Substitutions in a minibinder against a phage tail assembly protein

The starting design was an 87-residue, three-helix minibinder that lay with its third helix across a mostly helical surface of a phage tail assembly protein from Enterobacteriaceae. All structures and binding effects described here were computed, and none was measured.

Target sequence: MTYPAEVKVITLYTAIKDQQGNELTCLSMREPKVFDRLKFSYLTCSEDEKDLIMIADLCGQDVDVLKGLTIADYKQLEDQFVVFMVPPQKRAALLKKMGYQKEKSSGQ

Starting design: SEEEKREVLAFFSRIEKLAEELRAKAEEKLARGEITEEQARESNRPIDEIFRLLREVRGAPPVLSLEAVRGVFKIKKLVAAVFLVVA

Predicted starting complex, target first:
Amino acid sequence: MTYPAEVKVITLYTAIKDQQGNELTCLSMREPKVFDRLKFSYLTCSEDEKDLIMIADLCGQDVDVLKGLTIADYKQLEDQFVVFMVPPQKRAALLKKMGYQKEKSSGQ
Amino acid sequence: SEEEKREVLAFFSRIEKLAEELRAKAEEKLARGEITEEQARESNRPIDEIFRLLREVRGAPPVLSLEAVRGVFKIKKLVAAVFLVVA
């Protein structure tokens, strides 16, 4: 069985502005491929900046747009990136083992 | 932010246990021939890095672990890399 590459829509807690000044209330992150990893391997900047550059590219946004994100919203993108590092059939198990998938009475 | 610090410390404890489980699973699979020696070595490298990062956190007072908080994403990526090989 095969799974098509996924695009995940992330709803932001806090809206930001794109480069045209339009309001963004969500971002769509595509599943990274081997090419995406290689594309940024030449960079000499910090690992944090490399991560930001790659995540911005996966969302189809300029890095400067993502610099407007709150830390809470950026962590949503980081978590989705981690999910994409494993095959679709292993994603639920990974999330459970890392403690992302849990019950809360208040809804998360 | 007291709640946030508690959550981060709980996360690190969960990760330590998971890293131990993943190392044990890799050893079991290698013994059974389910993974190669190279795959076991490939899984051990990020596991060693996870333990190194966790020791850095525990070498500092818990309330001063800002570097560890910044490193949470790196730890998550390392766990996923190991999970891909051994789980």

Along helix 3, Phe73 packed among target Asp51, Ile55, Glu78, Phe81 and Val82, while Lys76 and Lys77 paired with target aspartates. From helix 1, Phe11, Arg14, Leu18 and Glu21 met target Lys97 to Gly99. Residues belong to the binder unless marked as the target's, and each trial was compared with the parent, the best design up to that point.

Trial 1 changed Val69 to His at a helix 3 position with no steady target contact. The modelled interface improved, and His69 was kept. It rested against target Lys75 and hydrogen-bonded to target Glu78, suggesting that a longer, polar side chain could use a charged surface beyond valine's reach. Meanwhile Arg14 traded its hydrogen bond to the target Met98 backbone for packing.

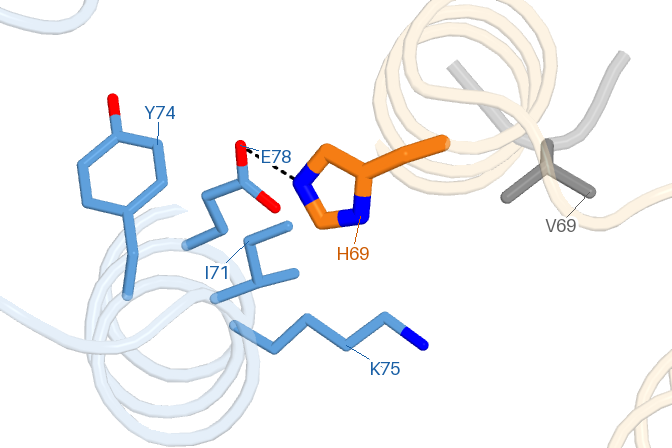
Val69 to His beside target Lys75 and Glu78, with the old side chain gray, the new one orange and target residues blue. Each close-up shows one of several predicted models, with close polar atoms joined by dashes; only those that persist from model to model count as bonds in the text.

Trial 2 combined Arg14 to Lys with Lys76 to Ile. Arg14 had touched target Met98 and Gly99, while Lys76 had a salt bridge to target Asp79, a hydrogen bond to target Tyr100 and packing against target Val82 and Met98. The variant was far inferior by the score and could not be placed reliably. Isoleucine cannot make Lys76's polar contacts, a plausible cause, although neither substitution was tested alone.

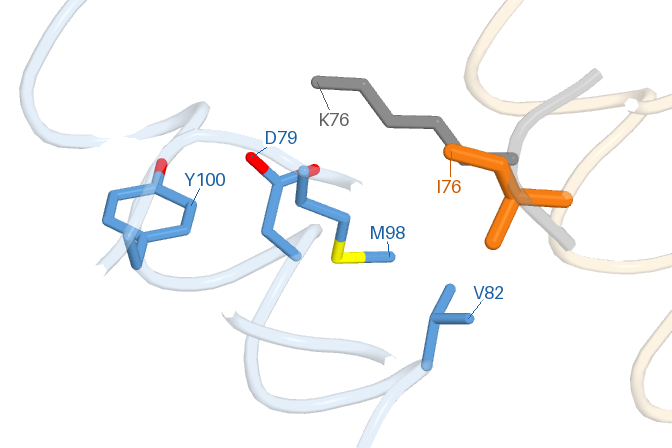
Lys76 to Ile with target Asp79, Val82, Met98 and Tyr100.

In trial 3, Arg14 to Met, beside target Met98 and Gly99, accompanied Ala80 to Thr, where helix 3 lay against target Met85. The pair was predicted to be severely damaging, and no dependable binding mode emerged. Threonine's branched side chain may have crowded the alanine's site, but this trial could not apportion the blame.

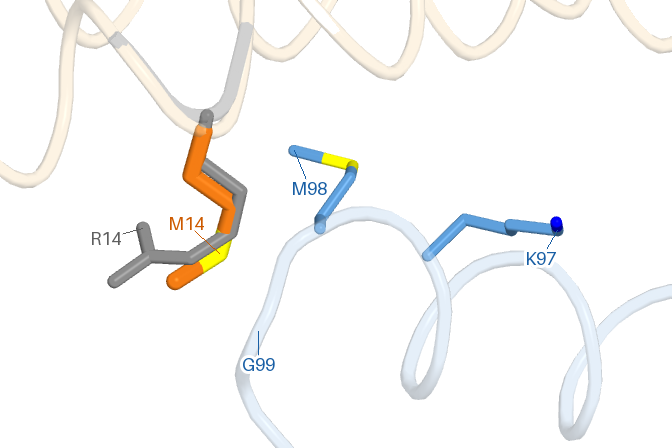
Arg14 to Met, overlaid on the parent's pose near target Lys97, Met98 and Gly99.

Trial 4 made Glu21 to Asp and Lys77 to Ala. Glu21 had formed a salt bridge with target Lys97, and Lys77 had formed one with target Asp51 while touching target Met85. The modelled interface deteriorated sharply, leaving the binder's position uncertain. Shortening one charged side chain and removing the other may have disrupted both bridges.

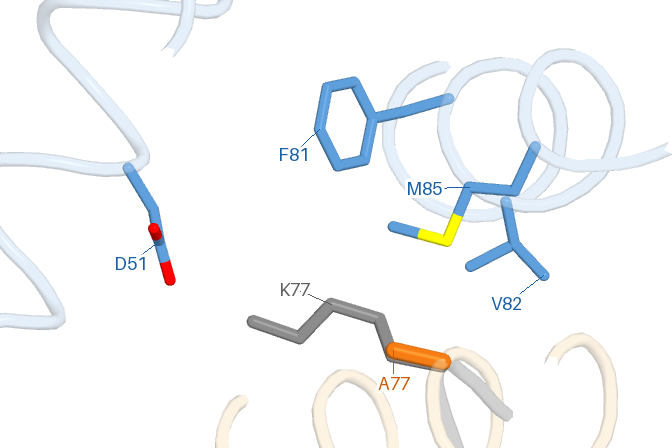
Lys77 to Ala with target Asp51, Phe81 and Met85.

Trial 5 changed Phe83 to Leu near the end of helix 3, where the ring had lain on target Lys90, Ala93 and Leu94. By the score this was far inferior, with no trustworthy placement. Hydrophobicity alone was apparently insufficient, perhaps because leucine covers less of this target helix than a flat ring does.

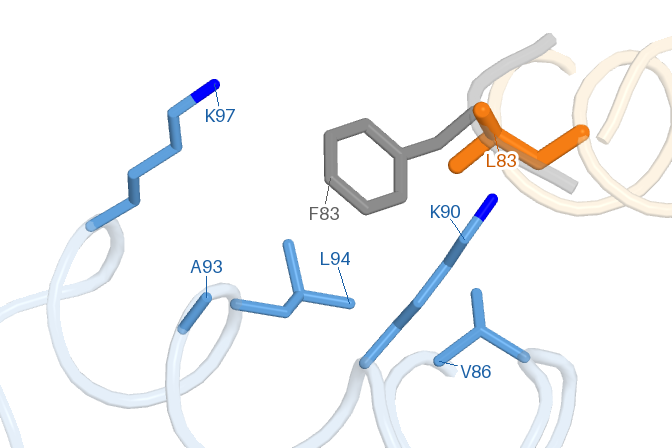
Phe83 to Leu with target Lys90, Ala93 and Leu94.

Trial 6 took Ala80 to Phe at the contact with target Met85. The substitution was predicted to be highly damaging. The complex had no well-defined arrangement, probably because a large ring here kept helix 3 from seating.

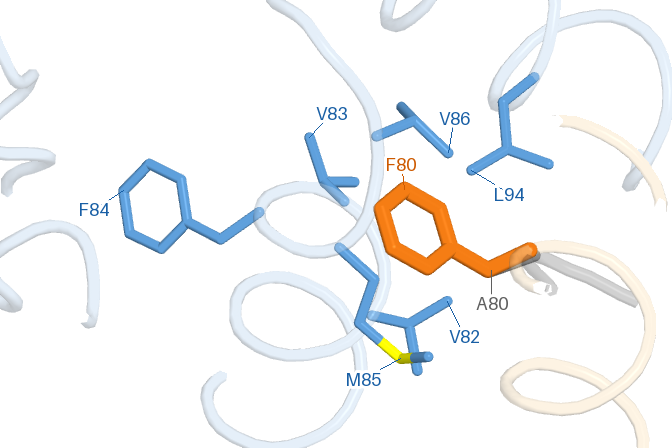
Ala80 to Phe, overlaid on the parent's pose among target Val82, Met85, Val86 and Leu94.

Trial 7 paired Phe83 to Tyr with Leu84 to Ile. Phe83 had touched target Lys90, Ala93 and Leu94, and Leu84 had touched target Pro87 and made a backbone hydrogen bond to target Lys90. The result was inferior by the score. Tyr83 lost target Ala93, and Ile84 met target Val86 in place of both earlier contacts. Either the added hydroxyl or the branching near the backbone could have unsettled the helix end.

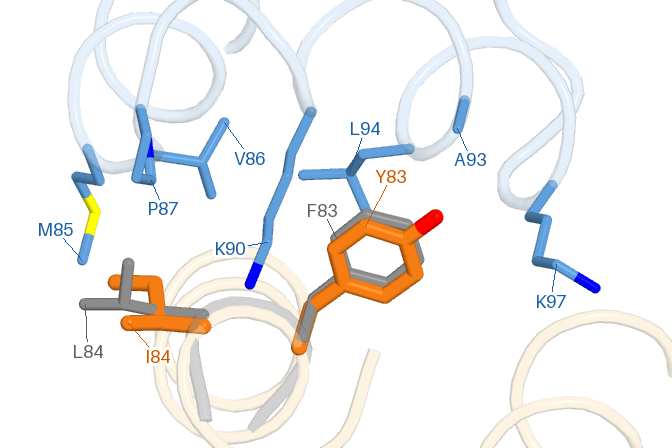
Phe83 to Tyr and Leu84 to Ile with target Val86, Pro87, Lys90, Ala93 and Leu94.

Trial 8 changed Arg14 to Pro, opposite target Met98 and Gly99. The modelled interface deteriorated greatly, and no reliable contacts could be assigned. Proline lacks the amide hydrogen that a helix needs, so it probably distorted helix 1.

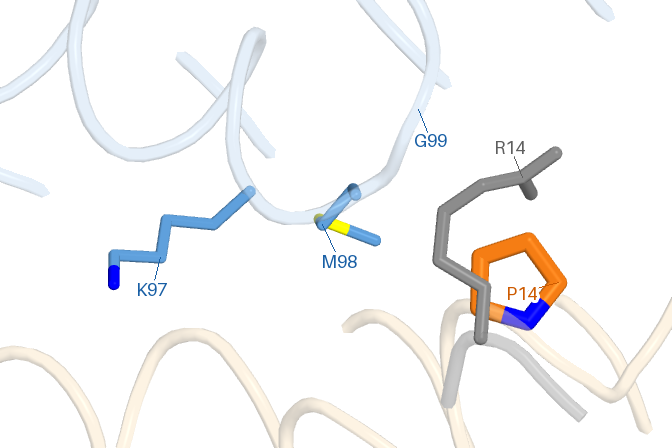
Arg14 to Pro with target Lys97, Met98 and Gly99.

Trial 9 made Leu54 to Ile in helix 2, where the leucine had no regular contact with the target. This was superior by the score and joined His69 in the parent. Ile54 also stayed out of the interface, and Phe83 lost its contact with target Lys90, so the contacts do not explain the gain.

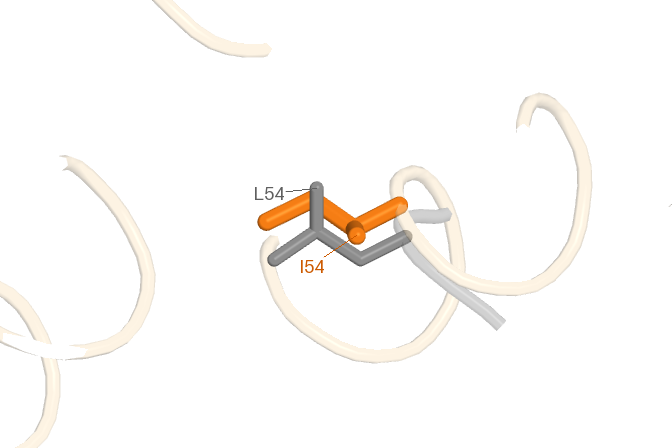
Leu54 to Ile, with no target residue near enough to draw.

Trial 10 changed Val79 to Met on helix 3, where the valine had rested against target Met98. It was predicted to be strongly damaging. Met79 still touched that residue, but Lys76 lost its hydrogen bond to target Tyr100. The longer side chain may have crowded this corner of the target.

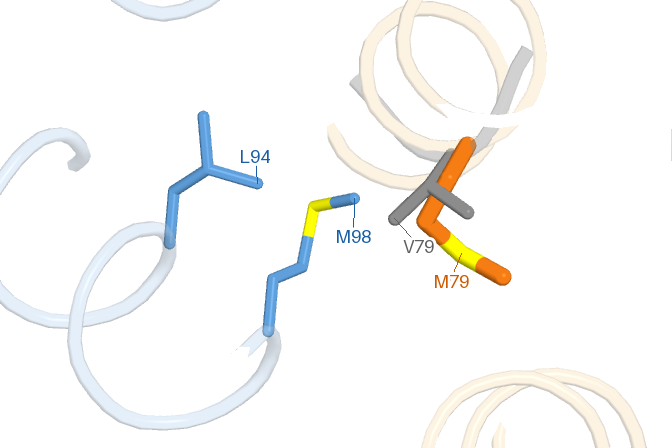
Val79 to Met with target Leu94 and Met98.

Trial 11 combined Phe73 to Arg with Lys76 to Met. Phe73 had sat among target Asp51, Glu78, Phe81 and Val82, and Lys76 had engaged target Asp79, Val82, Met98 and Tyr100, close to the like charge of target Lys75. The variant was far inferior by the score and found no convincing position. Losing the aromatic packing, the lysine's polar contacts or both probably outweighed any benefit from nearby acids or reduced repulsion.

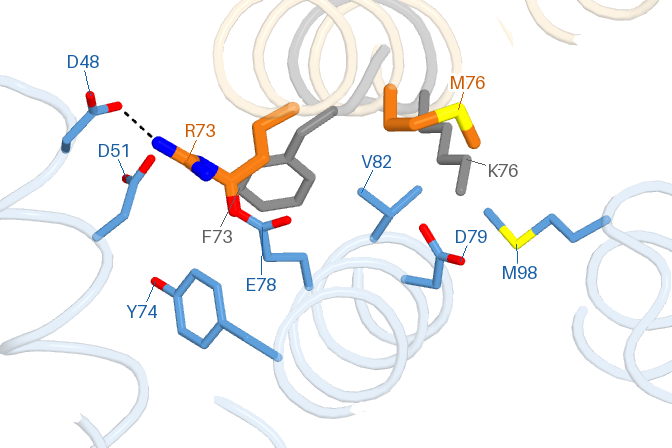
Phe73 to Arg and Lys76 to Met with target Asp51, Glu78, Asp79, Val82 and Met98.

Trial 12 took Leu84 to Val. In this parent the leucine touched target Val86 and Pro87 and made the backbone hydrogen bond to target Lys90. The substitution was predicted to be tolerated, with essentially no change, and was not carried forward. Val84 kept those contacts and Phe83 regained target Lys90, suggesting that leucine's bulk was dispensable.

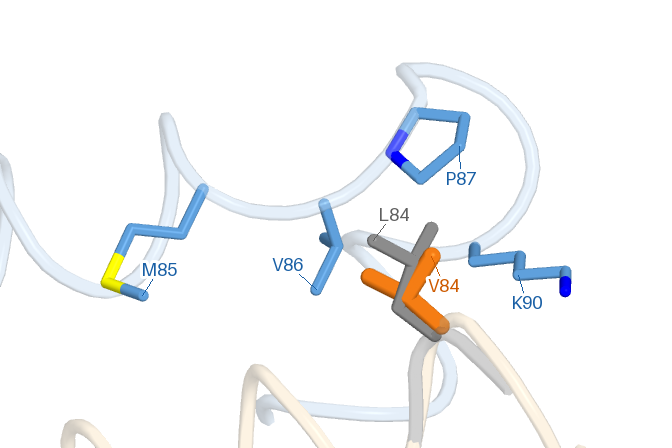
Leu84 to Val with target Val86, Pro87 and Lys90.

Trial 13 made Ala80 to Thr on its own, against target Met85. The modelled interface deteriorated severely, with no settled placement. This substitution could therefore account for trial 3 by itself. Together with the phenylalanine result, it suggested room for little more than a methyl group.

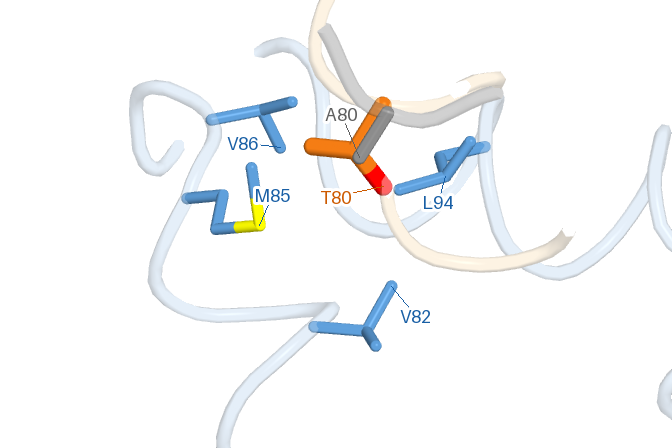
Ala80 to Thr, overlaid on the parent's pose near target Val82, Met85, Val86 and Leu94.

Trial 14 joined Pro62 to Asp, in a loop without steady target contact, with Leu84 to Ala, at the contact with target Val86, Pro87 and Lys90. The pair was predicted to be advantageous, and both were kept. Asp62 found no lasting partner. Ala84 lost target Pro87 but retained target Val86 and the backbone hydrogen bond, and Phe83 again reached target Lys90. Alanine's helix preference or a more flexible loop might have helped, but their effects were not separated.

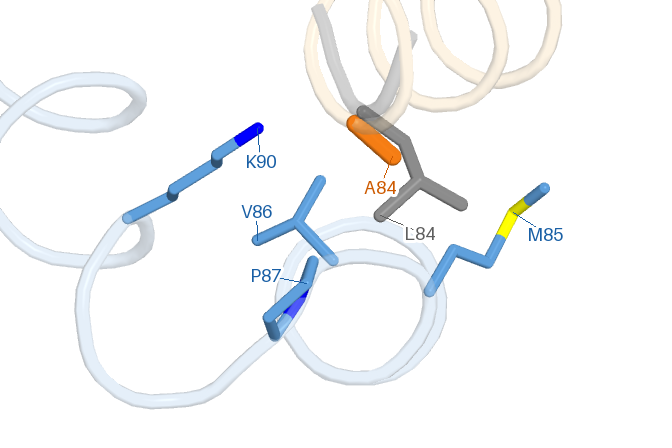
Leu84 to Ala with target Val86, Pro87 and Lys90.

Trial 15 changed Arg14 to Val. The parent's arginine hydrogen-bonded to the backbone of target Met98 and touched target Gly99. By the score the two designs were about level, and the parent stayed. Val14 packed against target Met98, so nonpolar contact could apparently stand in for the hydrogen bond.

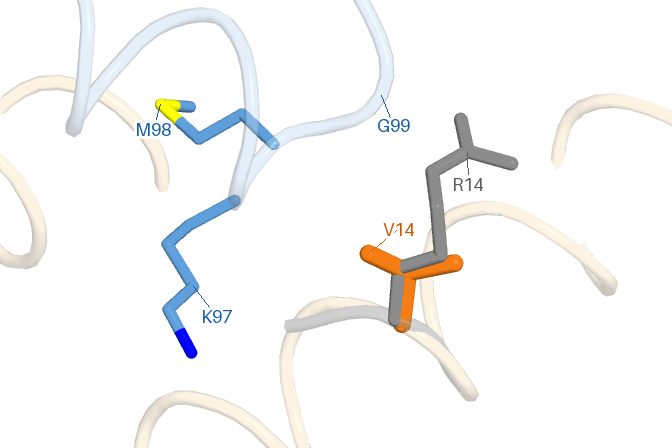
Arg14 to Val with target Lys97, Met98 and Gly99.

Trial 16 made Pro46 to Arg in helix 2 and Ala81 to Gln in helix 3, neither previously in steady contact with the target. The modelled interface improved, and both were retained. Gln81 packed against target Met85, Ala87 gained a backbone hydrogen bond to target Lys90, and Arg46 made no consistent contact. The added contacts, a helix 2 relieved of proline, or both may explain the gain.

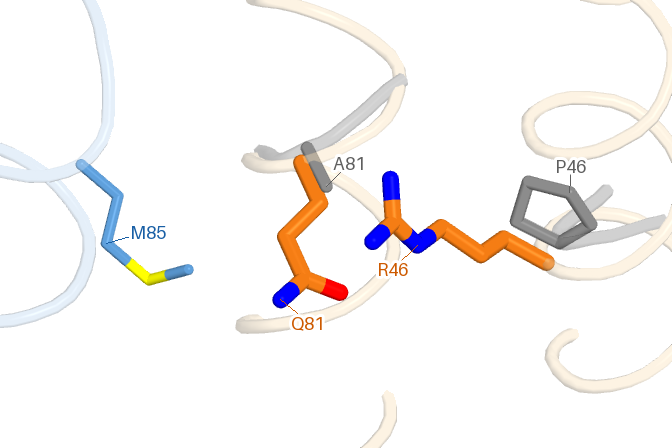
Ala81 to Gln and Pro46 to Arg, with target Met85.

The best design carried Arg46, Ile54, Asp62, His69, Gln81 and Ala84. It was far superior to the start by the score, with a confidently predicted interface.

Final design: SEEEKREVLAFFSRIEKLAEELRAKAEEKLARGEITEEQARESNRRIDEIFRLIREVRGAPDVLSLEAHRGVFKIKKLVAQVFAVVA

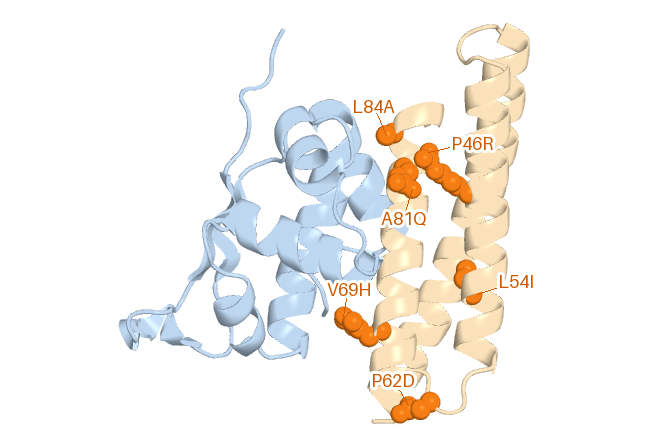
The final complex, with the target pale blue, the binder pale orange and side chains that differ from the start as orange spheres.

For this target, the predictions favor a closely seated helix with phenylalanine at 73, over target Phe81 and Val82, and at 83, over target Lys90, Ala93 and Leu94. They favor positive side chains facing the target's acids: Lys76 to target Asp79, Lys77 to target Glu47 and Asp51, and Arg70 to target Asp48. Positions 73, 76 and 77 were changed only in paired substitutions, however, and 70 was never varied. A hydrogen-bonding histidine at 69 suits target Glu78, and glutamine at 81 fits against target Met85. Helix 1 covers target Lys97 and Met98, with either arginine or valine at 14.

The predictions also favor keeping Val79 and Ala80 small, and allow a small residue at 84 with its backbone hydrogen bond to target Lys90 intact. They argue against methionine at 79, bulk or branching at 80, removing the ring at 83, and proline at 14.